The starting design is a 91-residue minibinder that lays two helices against the HTH HARE-type domain of the probable DNA-directed RNA polymerase subunit delta from Staphylococcus carnosus.

Target sequence: KSFIDMAHTLLEEKGTTMNLYDIIDEFKALGHYEDDEHLENRIVQFYTDLNTDGRFLNVGENNWGLRDW

Starting design: SRRLRRYTETYLKEYPQFYGDLIKSVIKRAAAKIAKASGAEAAKIEARLKRRIAELKSAHEKSTPIVLAAIARQTREDEERERRRERGEEN

Structure prediction before any mutation:
């Protein structure tokens, strides 16, 4: 499951914004990566996806929520 | 538009911290490994570190035009959605 889809679920469940690094910490805790470089590559892709997906809105200082809120 | 400029400026202001923090983490991890390694092993770790930093900087450079295009698209879509809502709300 992609990190971007996991972030969407996480934000829906929380119901309020989350800081980028708190979201990333959740991903690290889940362990969906093979090694440190794999995690880094997934995080880089996630950051790009977060900014390009269209479902997400940066409300300032990398605090992210859903655009339709 | 002002919205497009604001979102573009926010991304450009924030991305250096994101990539900088990532690169710092990669450096810290490599330094810890080098401290425990023999000379030959340390040299391999250092060579890999240099390649990773270059890879991450390249990923950042390649992503920037993609993100800026997406921000422009999303901004346009938001503005169109708002115009439709305004028209539908007058009755």
């Amino acid at each position: 499951k992609s990190f971007i889809d996991m972030a969407h679920t996480l934000l829906e469940e929380k119901g309020t914004t989350m800081n980028l690094y708190d979201i990333i910490d959740e991903f690290k805790a889940l362990g969906h990566y093979e090694d440190d470089e794999h995690l880094e590559n997934r995080i880089v892709q996630f950051y790009t996806d977060l900014n390009t997906d269209g479902r997400f809105l940066n409300v300032g200082e990398n605090n992210w929520g859903l655009r339709d809120w | 538009s002002r919205r497009l400029r604001r979102y573009t400026e926010t991304y450009l202001k924030e991305y250096p911290q994101f990539y900088g923090d990532l690169i710092k983490s990669v450096i810290k991890r490599a330094a810890a490994k080098i401290a425990k390694a023999s000379g030959a092993e340390a040299a391999k770790i250092e060579a890999r570190l240099k390649r990773r930093i270059a890879e991450l900087k390249s990923a950042h450079e390649k992503s920037t035009p993609i993100v800026l295009a997406a921000i422009a698209r999303q901004t346009r879509e938001d503005e169109e959605r708002e115009r439709r809502r305004e028209r539908g709300e007058e009755n």

On the binder's first helix, Tyr11, Tyr15, Phe18 and Tyr19 cover a target surface that includes Ile43, Val44, Tyr47 and Asn51. Binder Arg29, Arg48 and Arg52 face an acidic patch made of target Asp36, Glu37 and Glu40. Farther along, the second helix passes over target Asn51 and Thr52 and reaches Arg67.

All structures here are computer models, and every effect on binding is predicted from them rather than measured. Each mutant is compared with the working design, the best sequence up to that point.

## Mutant 1: L22Y

What happens when L22Y puts an aromatic ring on the binder's first helix?

Computed binding goes down. Binder Leu22 rests against target Glu40, and tyrosine keeps that contact while also reaching Ile43. The larger, more polar side chain may fit less comfortably here, although the contacts alone do not explain the loss. Leucine stays.

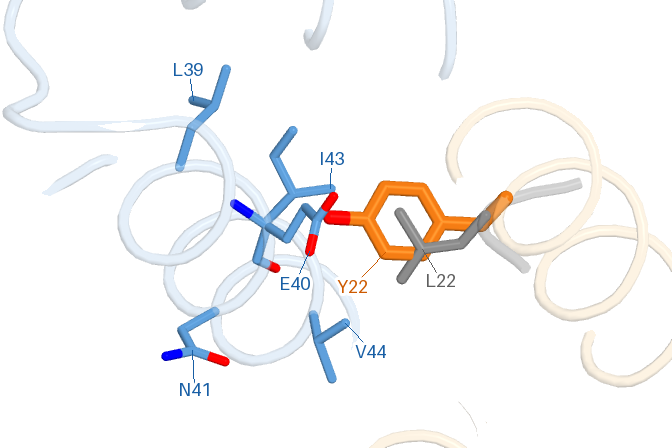
L22Y beside target Glu40, Ile43 and Val44, with the old side chain in gray, the new one in orange and target residues in blue. Dashes in these pictures mark polar contacts in a single prediction; the text counts only contacts that most of the models share.

## Mutant 2: A70L

How does the design respond to A70L, which enlarges a nonpolar side chain on the second helix?

It ranks far worse. Binder Ala70 sits against target Thr52, and leucine meets the same residue without finding another partner. A likely reading is that the helices approach closely enough for a methyl group but leave little room for more. Alanine is kept.

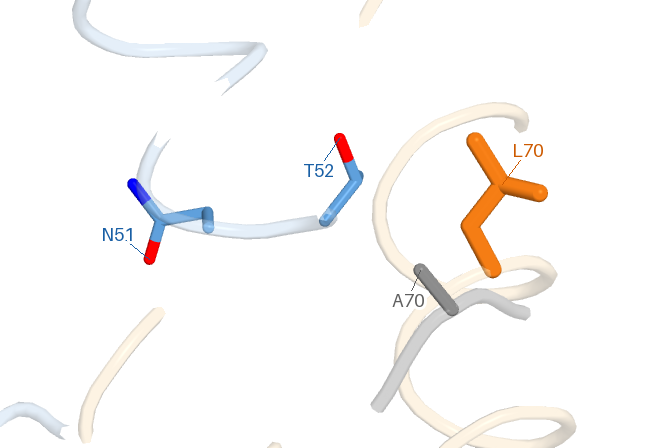
A70L with target Asn51 and Thr52.

## Mutant 3: R52S

R52S trades a long, charged side chain on the second helix for a short, neutral one. Which way does the ranking move?

The mutant ranks lower. Binder Arg52 forms salt bridges with target Glu37 and Glu40 and a hydrogen bond with Asn41, whereas serine only grazes Glu37. The loss of both reach and positive charge beside an acidic patch probably accounts for the result, and arginine remains.

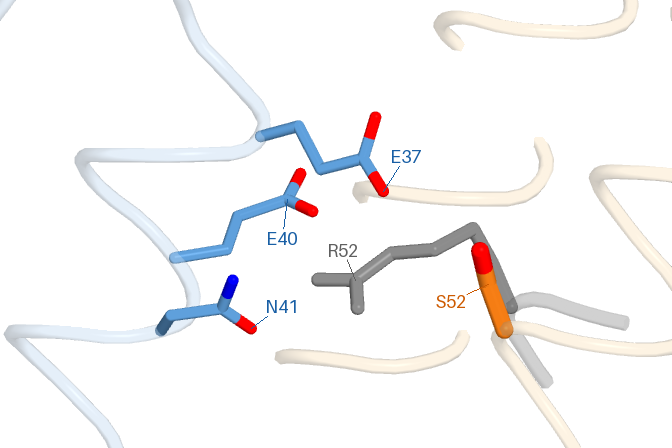
R52S facing target Glu37, Glu40 and Asn41.

## Mutant 4: V67S

What is the effect of V67S, which makes a second-helix position smaller and polar?

The result is a large predicted loss. The branched side chain of binder Val67 lies against target Asn51, which serine hardly reaches. Even a polar residue such as asparagine offers a surface to pack against, and serine seems too small to cover it. The substitution is dropped.

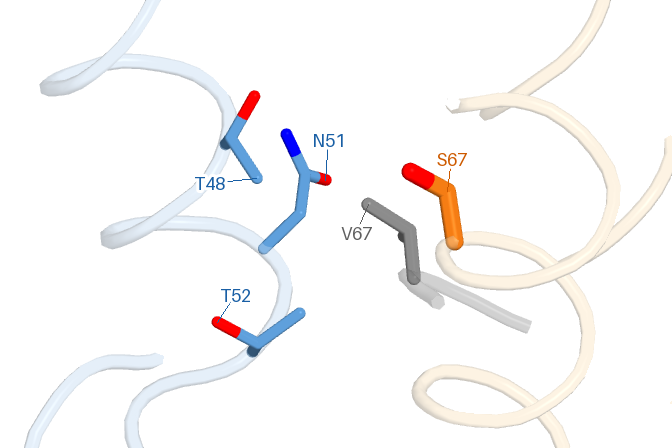
V67S near target Thr48, Asn51 and Thr52.

## Mutant 5: D21N

D21N replaces an acid on the first helix with its amide. How does it fare?

Computed binding goes up. Both aspartate and asparagine at binder position 21 hydrogen-bond to target Tyr21, while elsewhere binder Val26 eases away from target Glu40. No new contact explains the gain, but removing a negative charge may reduce repulsion from this acidic target. D21N is carried into the working design.

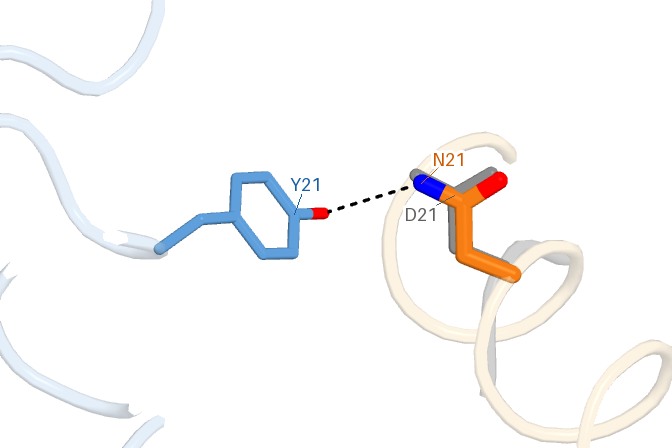
D21N next to target Tyr21.

## Mutant 6: A70I

With D21N in place, what does A70I do on the second helix?

It is predicted to weaken binding greatly. Isoleucine touches target Thr52, as alanine does, and binder Tyr19 loses its contact with target Tyr47. Isoleucine and leucine branch at different points yet fare alike, which suggests that bulk is the problem. The working design keeps Ala70.

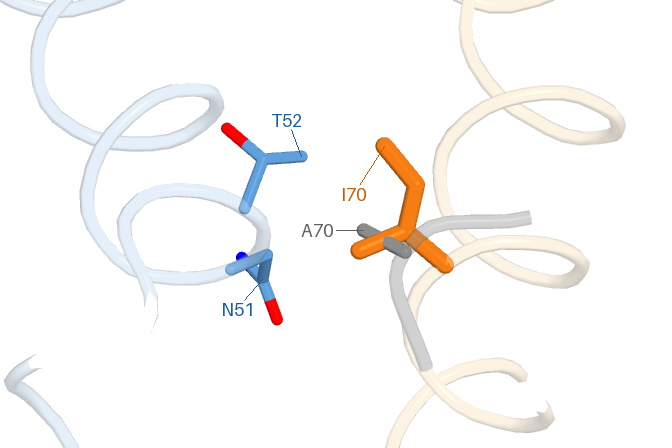
A70I alongside target Asn51 and Thr52.

## Mutant 7: D78Y

D78Y exchanges a negative charge late in the second helix for an aromatic ring. Where does this mutant rank?

It ranks worse, so aspartate stays. Binder Asp78 makes a salt bridge with target Arg67, while tyrosine finds no lasting partner.

Other contacts shift too. Binder Ser63 and Val67 pick up target Thr48 and Thr52, respectively. Binder Phe18 leaves target Leu20, and its backbone replaces binder Asn21 in hydrogen bonding to target Tyr21. These changes apparently do not repay the lost charge pair.

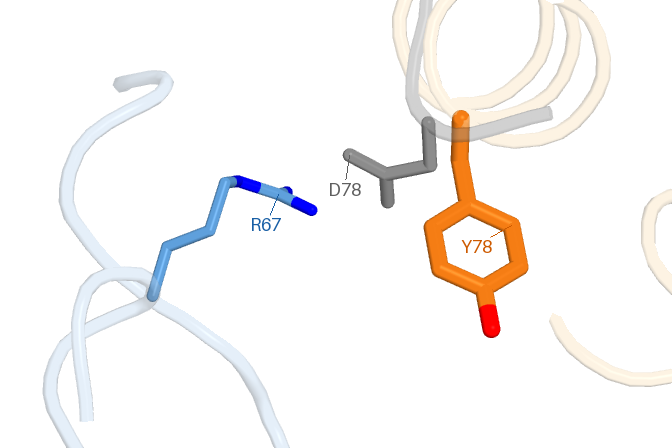
D78Y with target Arg67.

## Mutant 8: R52M

What follows from R52M, which keeps a long side chain on the second helix but removes its charge?

A predicted loss follows. Methionine still leans on target Glu37, but it gives up arginine's salt bridge to Glu40 and hydrogen bonds to Asn41 and the Glu37 backbone. Length alone appears insufficient at this polar site, and the binder retains Arg52.

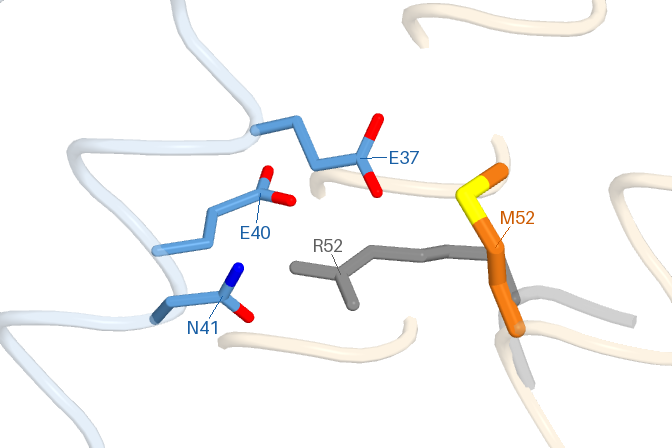
R52M beside target Glu37, Glu40 and Asn41.

## Mutant 9: V67T

V67T swaps a methyl group for a hydroxyl on the second helix. Does the prediction change?

Yes, computed binding goes down. Threonine has nearly the shape of valine and preserves the contact with target Asn51, which may be why it costs less than serine did. The remaining penalty could come from partly burying a hydroxyl that gains no hydrogen bond to the target. Valine is kept.

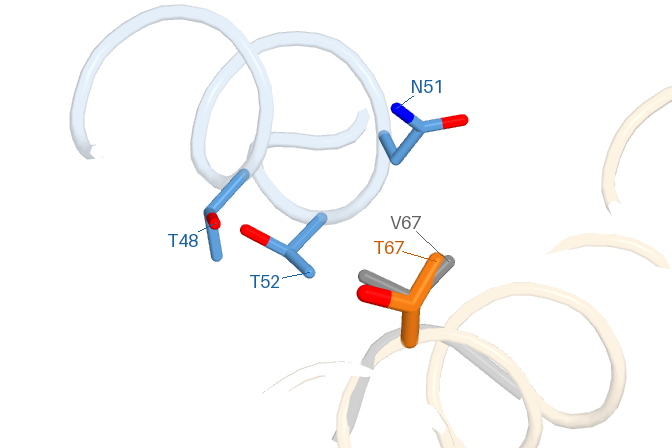
V67T with target Thr48, Asn51 and Thr52.

## Mutant 10: L22R

How does L22R, which adds a positive charge to the first helix, compare with the working design?

It ranks far lower and is set aside. Binder Leu22 contacts target Glu40, so arginine might look like a natural partner. However, the mutant cannot be placed reliably on the target, leaving its contacts unknown. Together with L22Y, this hints that the position prefers a moderately sized, nonpolar side chain.

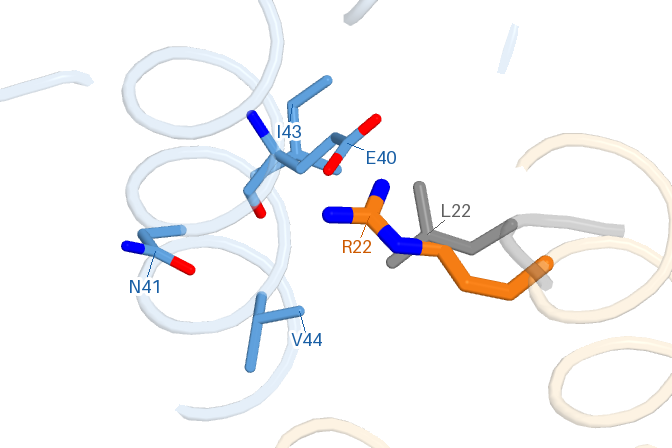
L22R overlaid on the working design's pose, near target Glu40, Asn41, Ile43 and Val44.

## Mutant 11: Q74T

What comes of shortening a polar side chain on the second helix with Q74T?

The substitution is predicted to weaken binding. Binder Gln74 hydrogen-bonds to the backbone of target Thr52 and to target Arg67, against which it also rests. Threonine merely brushes Arg67 and seems too short to span the site. Binder Val67 gains a contact with target Thr52, but glutamine remains the preferred residue.

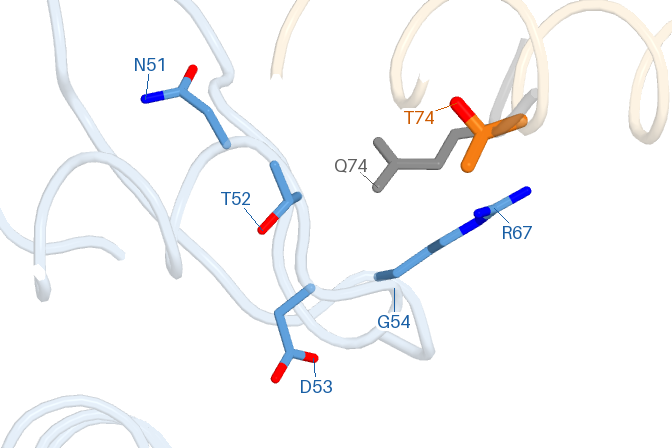
Q74T near target Asn51 through Gly54 and Arg67.

## Mutant 12: R52K

R52K exchanges one positive side chain for another on the second helix. What is the outcome?

The mutant ranks worse. Lysine keeps the hydrogen bond to target Asn41 but loses the Glu40 salt bridge and the contacts with Glu37. Binder Glu55 also comes close to the like-charged target Glu37. Since serine, methionine and lysine all fall short, arginine's broad guanidinium group probably matters for engaging several partners at once. Arginine stays.

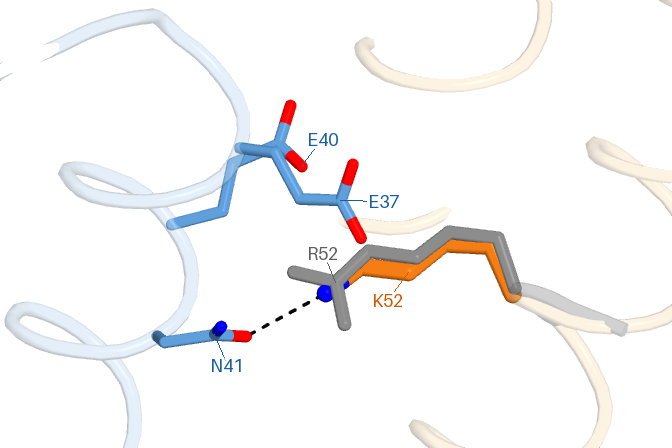
R52K opposite target Glu37, Glu40 and Asn41.

## Mutant 13: E14N

What does E14N do by replacing a first-helix acid with a shorter amide?

It lowers computed binding. Binder Glu14 hydrogen-bonds to target Asn58 and to the backbone of loop residues Glu61 and Asn62. Asparagine only rests against Asn62, and binder Phe18 loses touch with target Leu20. Glutamate's reach and its ability to accept hydrogen bonds appear to outweigh any benefit of shedding its charge, so it is retained.

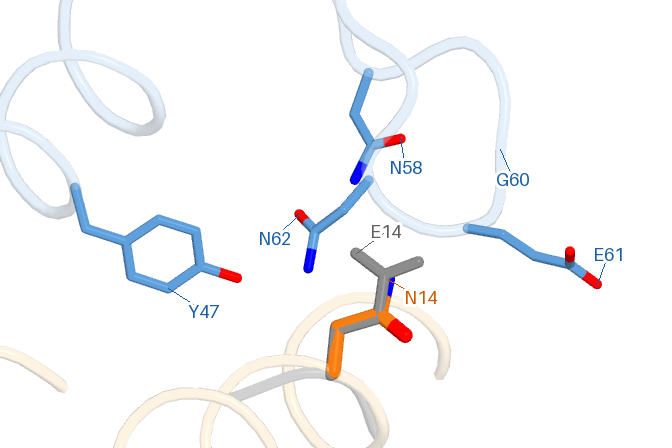
E14N with target Tyr47, Asn58, Glu61 and Asn62.

## Mutant 14: V26A

V26A trims a nonpolar side chain on the first helix. How does the ranking respond?

The mutant ranks higher. Valine and alanine both make only glancing contact with target Glu40, so the visible changes lie elsewhere. Binder Gln17 now meets target Tyr21, and binder Phe18 gains a backbone hydrogen bond to Tyr21 and a contact with target Ile24.

In exchange, binder Phe18, Tyr19 and Asn21 let go of target Leu20, Val44 and Tyr21, respectively. Alanine favors helices more than valine does and may let this one settle differently, though the contacts do not establish a cause. V26A joins D21N in the working design.

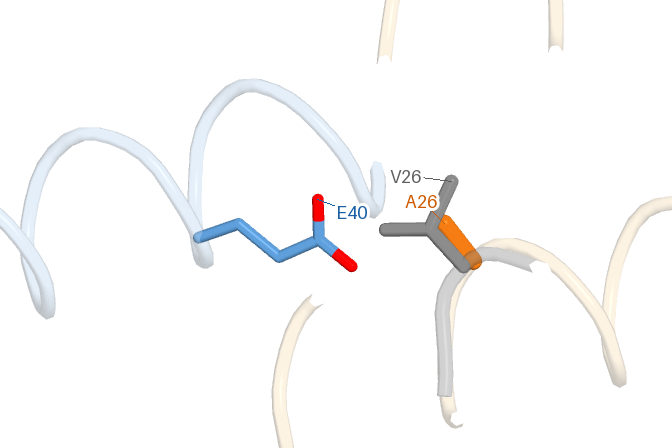
V26A near target Glu40.

## Mutant 15: V67W

What happens when V67W places a large aromatic side chain on the second helix?

Computed binding drops sharply. Tryptophan keeps valine's contact with target Asn51 and adds a hydrogen bond to it. However, binder Tyr11 loses target Tyr47 and Asn51, and binder Gln17 loses target Tyr21, even as the contacts given up with V26A return. The ring plausibly crowds binder Tyr11 out of place. The working design keeps Val67.

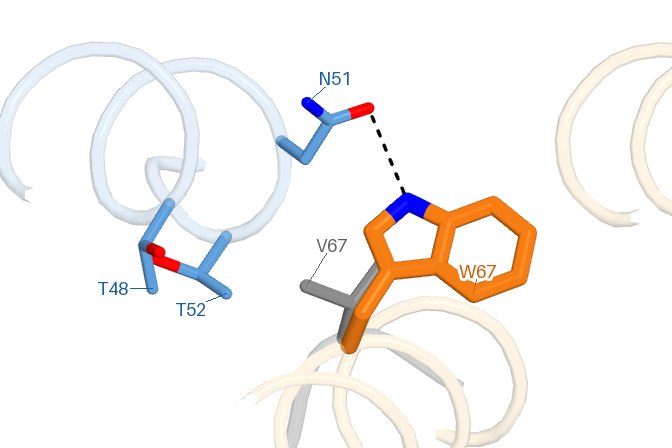
V67W beside target Thr48, Asn51 and Thr52.

## Mutant 16: Y19F

Y19F removes the hydroxyl from a first-helix ring. What effect does that have?

It brings a large predicted loss. Binder Tyr19 lies against target Tyr47, whereas phenylalanine contacts Val44. Nearby, the contacts that binder Gln17 and Phe18 gained with V26A disappear, while Phe18 returns to target Leu20 and binder Asn21 to target Tyr21. The hydroxyl may help position the ring, but it shows no hydrogen bond to the target, so the size of the loss is not fully explained. Tyrosine stays.

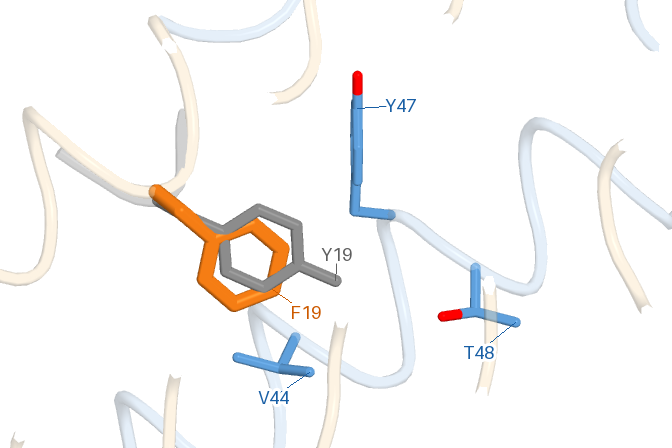
Y19F with target Val44, Tyr47 and Thr48.

## The resulting design

The best design overall is D21N/V26A, which ranks far better than the start and has a confidently predicted interface.

Final sequence: SRRLRRYTETYLKEYPQFYGNLIKSAIKRAAAKIAKASGAEAAKIEARLKRRIAELKSAHEKSTPIVLAAIARQTREDEERERRRERGEEN

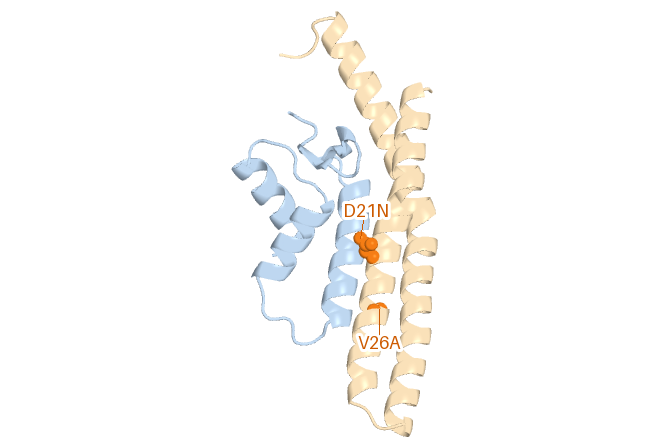
The whole final complex, with the target in pale blue, the binder in pale orange and the D21N/V26A side chains as orange spheres.

The predictions favor a binder whose first helix presents aromatic rings at positions 11, 15, 18 and 19 around target Tyr47. Of these, only position 19 is varied, and there tyrosine is strongly preferred to phenylalanine. Neutral asparagine at binder position 21 and alanine at 26 each improve computed binding, apparently by indirect means.

The favored polar residues match their partners in both reach and chemistry. Binder Arg52 engages target Glu37, Glu40 and Asn41, binder Glu14 meets the target's Asn58 to Asn62 segment, and binder Gln74 and Asp78 hold target Arg67. Where the second helix crosses target Asn51 and Thr52, compact nonpolar side chains rank best: valine at binder position 67 and alanine at 70.

The predictions argue against adding bulk at binder positions 22, 67 or 70, making position 67 polar, or removing an acid that already has a salt bridge or a network of hydrogen bonds, even against a target this acidic.